# Fitting a minibinder to the strand edges of a protein phosphatase

An exposed β-strand offers backbone hydrogen bonds to any chain that can line up beside it, but the partner's side chains must also suit the surroundings. On this target, a serine/threonine-protein phosphatase from Protostomia, those surroundings mix greasy patches with clustered acids.

Target sequence: MSEDEIRSLCLLAREVFLQQPILLELAAPLKVCGDIHGQYSDLLRLFEHGGFPPHSNYLFLGDYVDRGKQSLETICLLLAYKVKFPENFFLLRGNHECASINQIYGFYDECKRRYSVRLWKTFTDCFNCLPIAAVIHDKIFCCHGGLSPDLQSLEQVGLLHRFHVKFLFFSFFQHSY

Starting minibinder, 79 residues: DDDDENVVTILVTVKDDDGDDRVVEIELNIDDFDSLWIFDPKREPDDDDDDGDEVLVVAGTSINGDTIRIVIPLNGRRR

The predicted pose of the binder on its target:
């Protein structure tokens, strides 16, 4: 893809994220996937196993970029599916979808080497619009734990079973944004 | 009566002991639990990372009140 095509993709995806809520309300059936970190072959293997969109509904929990060698291929495929199937494909923000982290752990360097720093800033603007958490069937709360250290502490003391999901989400929002 | 419409499936790519990549499924039927959380615990970005292992945690309470806790490795290994 050319730089201009990737920029257009980011702008389209950003508009989709802005039209959807920051706390997603989703339903089963749903495939939930964790970290990818630029491992594009792992992403393709997940889709081969679980079904390519829109044949299966997906929720990814974040950390699409950094560490692996193909962060650009990874994030571009994910954003393309989000743009094409916005009601069947969902992406949460991980701690690596943040400029301060991905400037250090590979994504900035990949963008600068293969394209430009301007493209990296375009991705940053898109990542700032990613949703933070999801609730599935009003029972399952999904988020990326790297956004709040308080969530890890609450999980260890078992308080997560008793909190109202919207209350906990507002605590994350005030603390993280 | 269709359990598929009430199933959330966690997909994880792991490496088996032979180094071959495979996908593991964990199926969660919404009717089996009262509440559940799915998250990956925060890892220090540049810490003394103990082998770089990342996990997904599934934690909550079954419909019978039992505690649920499942730790799923993400670093290419299956348990």
């Amino acid at each position: 893809m050319s730089e201009d095509e990737i920029r257009s993709l980011c702008l389209l995806a950003r508009e989709v994220f802005l039209q959807q809520p920051i706390l997603l309300e989703l339903a089963a059936p749903l495939k939930v996937c964790g970290d990818i970190h630029g491992q594009y072959s792992d992403l393709l293997r997940l889709f081969e196993h679980g079904g390519f969109p829109p044949h299966s509904n997906y929720l990814f929990l974040g950390d699409y970029v950094d560490r692996g060698k193909q962060s650009l291929e990874t994030i571009c495929l994910l954003l393309a599916y989000k743009v094409k199937f916005p009601e069947n494909f969902f992406l949460l923000r991980g701690n690596h979808e943040c400029a301060s982290i991905n400037q250090i752990y590979g994504f900035y360097d990949e963008c600068k080497r293969r394209y430009s720093v301007r493209l990296w800033k375009t991705f940053t603007d898109c990542f700032n619009c990613l949703p933070i958490a999801a609730v599935i069937h009003d029972k399952i709360f999904c988020c990326h734990g790297g956004l709040s250290p308080d969530l890890q502490s609450l999980e260890q003391v078992g308080l997560l079973h008793r909190f109202h999901v919207k209350f906990l989400f507002f605590s994350f929002f005030q603390h993280s944004y | 009566d269709d359990d598929d419409e009430n199933v959330v499936t966690i997909l994880v790519t792991v490496k088996d002991d032979d180094g071959d990549d495979r996908v593991v499924e964990i199926e969660l039927n919404i009717d089996d639990f009262d509440s559940l959380w799915i998250f990956d615990p925060k890892r220090e970005p540049d810490d003394d990372d103990d082998d770089g292992d990342e996990v997904l945690v599934v934690a909550g309470t079954s419909i019978n009140g039992d505690t649920i806790r499942i730790v799923i490795p993400l670093n290419g290994r299956r348990r």

The binder's first strand pairs with target L30 and V32, and its third with the stretch from target K139 to G145. Substitutions always refer to the binder, and each mutant is built on the running best and compared with it. All structures and reported effects on binding come from computation, not experiment.

## 1. G60K

G60, in the binder's fourth strand, has no steady contact with the target. With lysine there, the modelled interaction gets much weaker. The lysine finds no partner either, and the binder settles differently. Glycine may permit a backbone shape or tight fit that the fold needs.

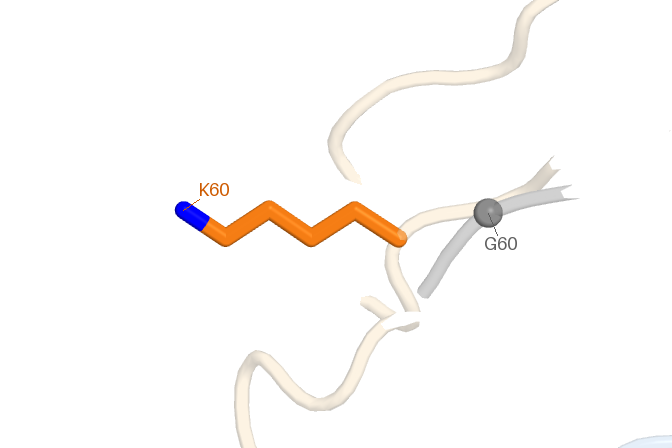
G60K, with the old binder overlaid on the new pose, shows the old side chain in gray and the new in orange; target residues, blue elsewhere, are too distant to draw. Each close-up shows one of several predicted models, with close polar atoms joined by dashes; a bond that most other predictions lack is treated as absent in the text.

## 2. L36F

L36 pairs its backbone with target K139 and F141 and rests against I140. Phenylalanine makes the modelled interaction weaker. Those contacts survive, while binder K42 loses target G146. The ring may fit less comfortably, though the contacts hardly explain the loss.

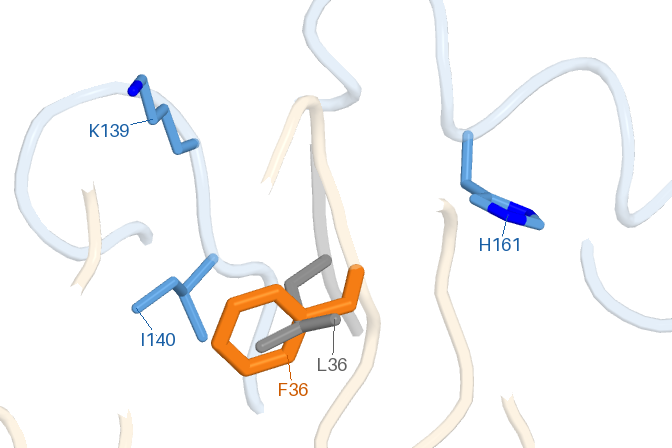
L36F beside target K139, I140 and H161.

## 3. V8I/L11R/D40Y

V8 touches target I136 and I140, L11 lies against target K31 and C33, and D40 hydrogen-bonds to target H144 near the acids D35 and D63. The modelled interaction holds about level. I8 adds target A28 and L30, R11 turns toward target L46 and H49, and Y40 hydrogen-bonds to target D35. The binder moves and its second strand loses contacts, perhaps cancelling the gains.

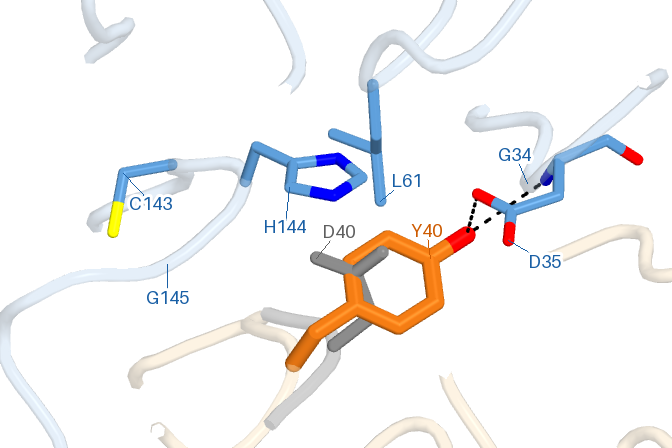
D40Y near target D35, L61 and H144.

## 4. S35Q/W37L/R69K

S35 grazes target K139, W37 covers target F141 and L160, and R69 has no steady partner. Together the substitutions leave the modelled interaction much the same. L37 keeps only F141, but Q35 reaches target R162 and K69 forms a salt bridge with target E155, possibly compensating.

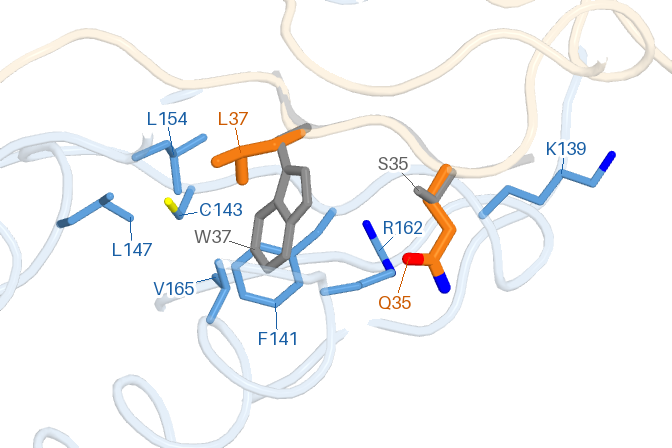
W37L and S35Q near target K139, F141 and R162.

## 5. I30T

The loop residue I30 leans on target H137 and K139. Threonine makes little difference to the modelled interaction. Despite some repositioning, it keeps H137 and the backbone hydrogen bond to K139, suggesting that isoleucine's full bulk is dispensable.

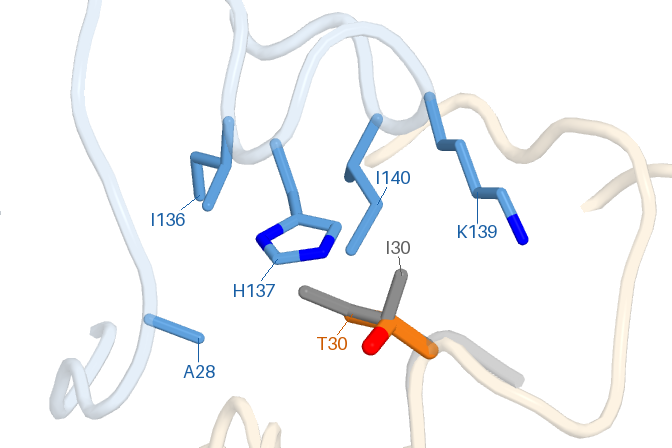
I30T beside target H137 and K139.

## 6. T13I

T13 only brushes target D42, R45 and L46. The modelled interaction is essentially unchanged by isoleucine. It sits more firmly against all three, but binder F39 and K42 lose contacts, and extra grease may earn little beside charged groups.

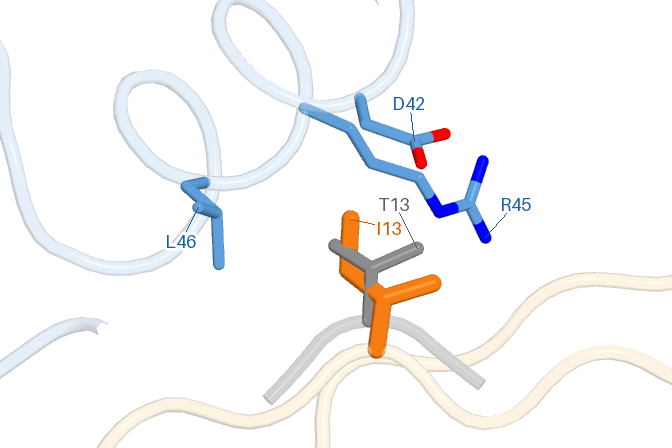
T13I against target D42, R45 and L46.

## 7. L11F

L11 lies against target K31 and C33 while its backbone pairs with V32. Here the modelled interaction weakens. Phenylalanine adds target L46, H49, G50 and Y58, yet binder D21 and F39 lose packing elsewhere. A rigid ring may wedge the surfaces apart where mutant 3's flexible arginine could adapt.

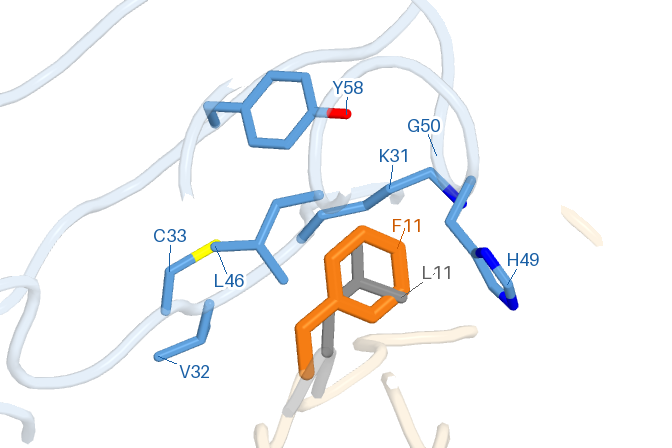
L11F among target K31, C33, L46, H49 and Y58.

## 8. E5R

E5 sits in a loop, skimming target A28 and P29. Reversing its charge leaves the modelled interaction about where it was. Arginine is just as peripheral, and neither neighbour offers it a charged partner.

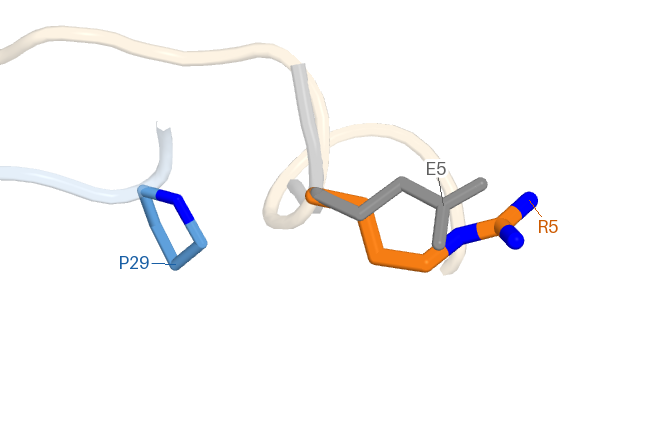
E5R near target P29.

## 9. I10K/S35T/P45A

I10, S35 and P45 make glancing contact with target V32, K139 and Y105, respectively. The modelled interaction comes out weaker. K10 presses on V32 and A45 gains a backbone hydrogen bond to target R67, but the binder shifts and its D40 stops resting against target H144. No single substitution can be blamed.

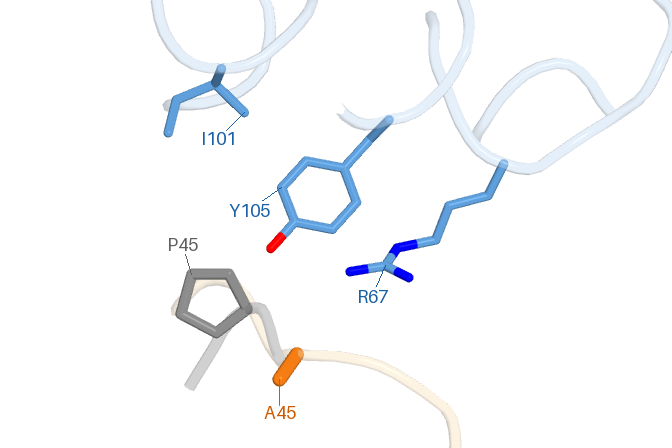
P45A near target R67, I101 and Y105.

## 10. P41K

P41, in the third strand, has no lasting target contact. With lysine, the modelled interaction gets stronger, and this mutant becomes the running best. K41 shows no steady partner in this model, so contacts do not explain the gain. Removing proline, which lacks a backbone NH, may relax the strand, and a positive charge may suit nearby target E155.

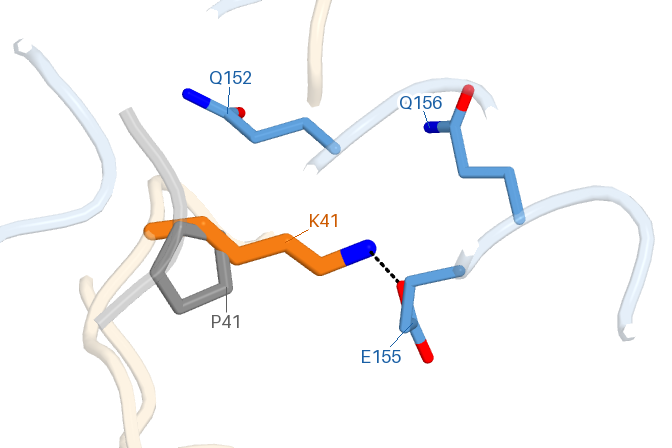
P41K near target Q152, E155 and Q156.

## 11. L36Q/E54Q/R69Y

L36 rests on target I140, E54 sits near the like charges of target D35 and D63, and R69 now forms a salt bridge with target E155. The modelled interaction becomes far weaker, and the binder cannot be placed with confidence. Losing a hydrophobic side chain and that bridge could outweigh any relief from repulsion, but the effects are inseparable.

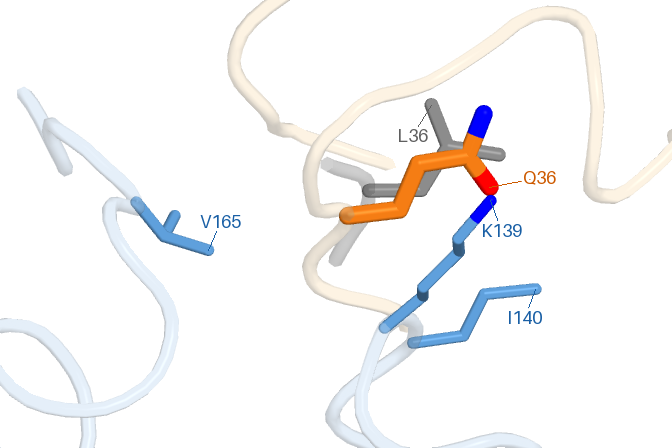
L36Q with target K139, I140 and V165.

## 12. V7I/L36H/D40K

V7 pairs with target L30, L36 with target K139 and F141, and D40 with target G145. A large weakening of the modelled interaction follows, even though K40 forms salt bridges with target D35 and D63. I7 loses its backbone pairing, while H36 keeps leucine's contacts. The lost pairing and the polar ring at 36 are both plausible causes.

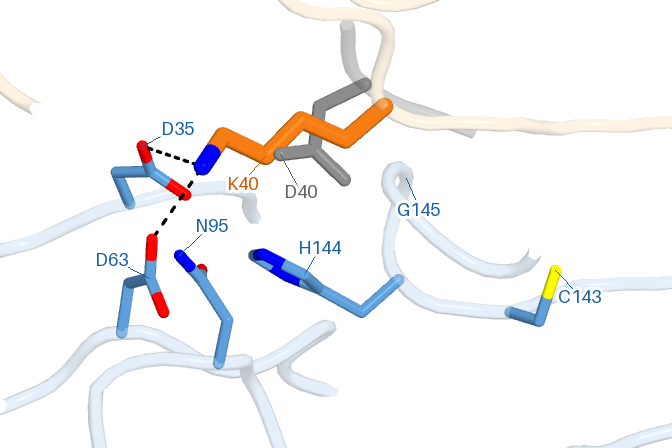
D40K among target D35, D63 and H144.

## 13. D40N

D40 hydrogen-bonds to target H144 and G145, close to the acids D35 and D63. Neutral asparagine brings no real change in the modelled interaction. It keeps those bonds and removes the charge clash, so the repulsion apparently costs little.

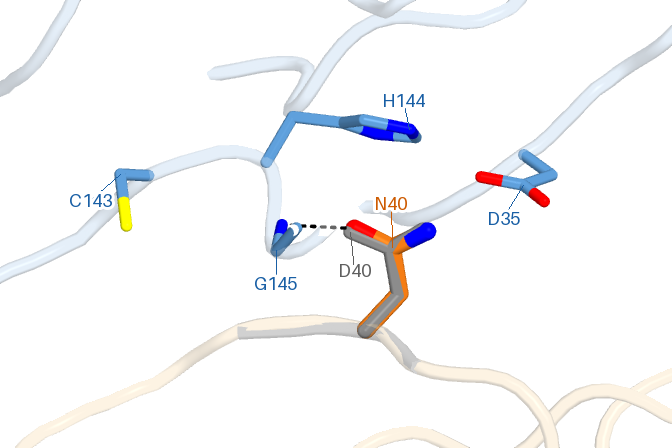
D40N beside target D35, H144 and G145.

## 14. V7L/D21T/I30V

V7 pairs with target L30, D21 forms a salt bridge with target R45 near the like charge of D42, and I30 touches target H137. The modelled interaction strengthens, and all three substitutions join P41K in the running best. L7 keeps the pairing, T21 hydrogen-bonds to D42 while still touching R45, and V30 adds target I140. Turning repulsion into a hydrogen bond plausibly helps, but no substitution is tested alone.

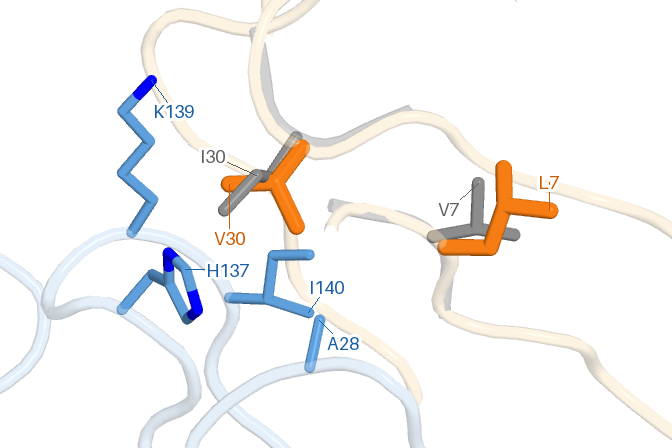
I30V and V7L near target A28, H137, K139 and I140.

## 15. L11Y

L11 now touches target L46 as well as K31 and C33. Tyrosine weakens the modelled interaction. It hydrogen-bonds to K31 and reaches target H49 and G50, but binder T9, T13 and E25 lose packing. As with phenylalanine, the ring seems to gain contacts at other residues' expense.

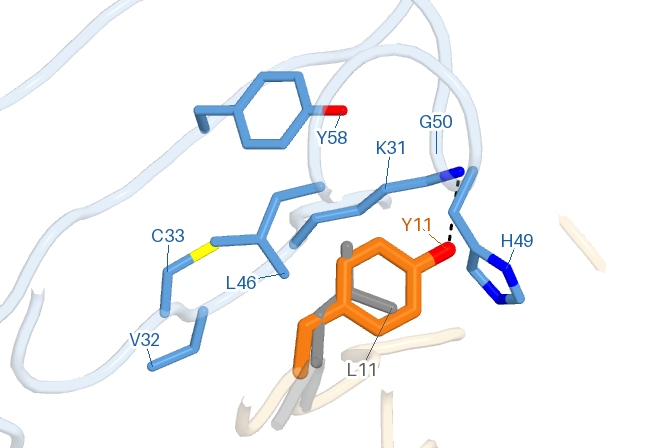
L11Y among target K31, C33, L46 and H49.

## 16. D4T/A59P/R69Y

D4 grazes target P29, while A59 skims target E155 and R69 forms a salt bridge with it. The modelled interaction is much weaker. The binder moves, and neither P59 nor Y69 holds a target contact. Proline may disrupt the fourth strand, and R69Y, shared with mutant 11, removes the bridge.

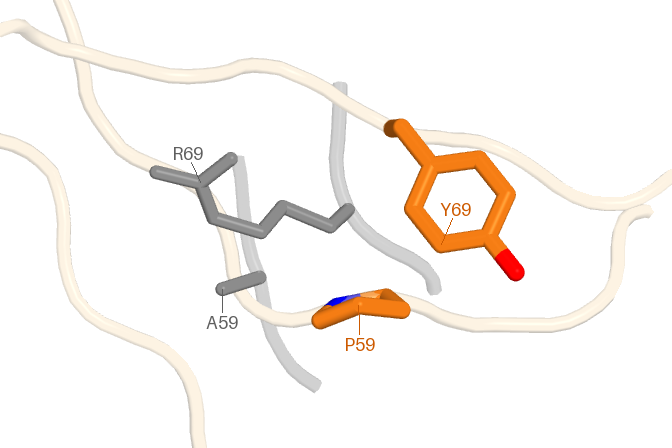
R69Y and A59P, with the old binder overlaid on the new pose and no target residue close enough to draw.

## 17. W37F/D40N/A59T

W37 spreads over target F141, L160, H161, V165 and L168, D40 bonds to target H144, and A59 is marginal. The modelled interaction stays about the same. F37 keeps all but H161, N40 adds a hydrogen bond to target D35, and T59 brushes L160. A smaller ring seems adequate in this combination.

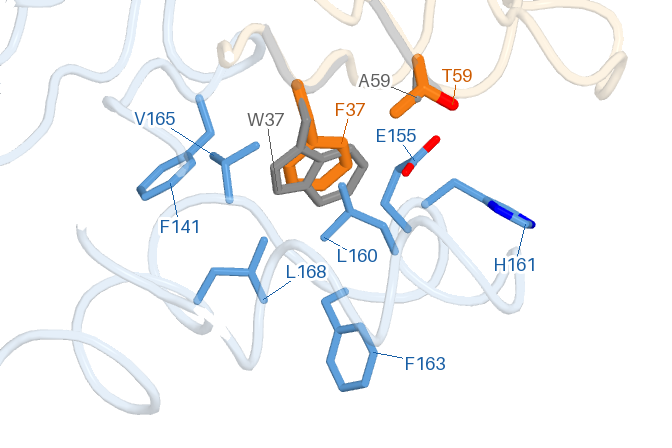
W37F and A59T near target F141, L160, V165 and L168.

## What this target wants

The best design overall is mutant 14, carrying V7L/D21T/I30V/P41K, with a confidently predicted interface and a stronger modelled interaction than the start.

Final sequence: DDDDENLVTILVTVKDDDGDTRVVEIELNVDDFDSLWIFDKKREPDDDDDDGDEVLVVAGTSINGDTIRIVIPLNGRRR

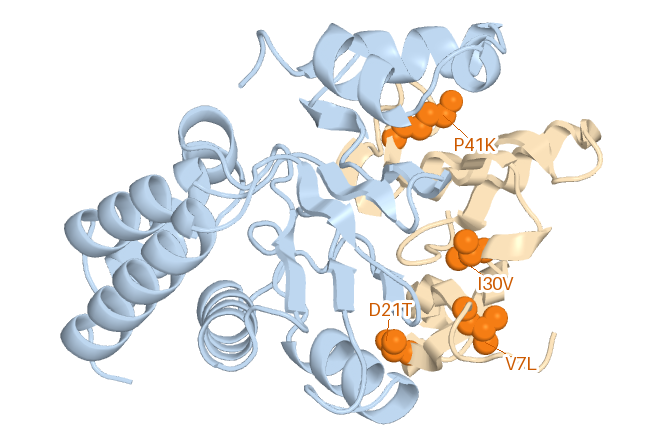
The final complex shows the target in pale blue, the binder in pale orange and the substituted side chains as orange spheres.

The predictions favor preserving both strand pairings: binder 7, 9 and 11 with target L30 and V32, and binder 36, 38 and 40 with target K139 through G145. Leucine is favored at 11 and 36, with hydrophobic side chains at 37 and 38 against target F141 and I140. Position 40 accepts aspartate or asparagine for bonding to target H144.

Around that core, the models favor threonine at 21, facing target D42, and positive residues at 41 and 69, both of which form salt bridges with target E155 in the final complex.

They disfavor aromatic rings at 11, phenylalanine at 36 and lysine in place of G60. Polar residues at 36, proline at 59 and tyrosine at 69 are suspect, though tested only in combinations. Extra contacts alone are a poor guide, since they often come with losses elsewhere.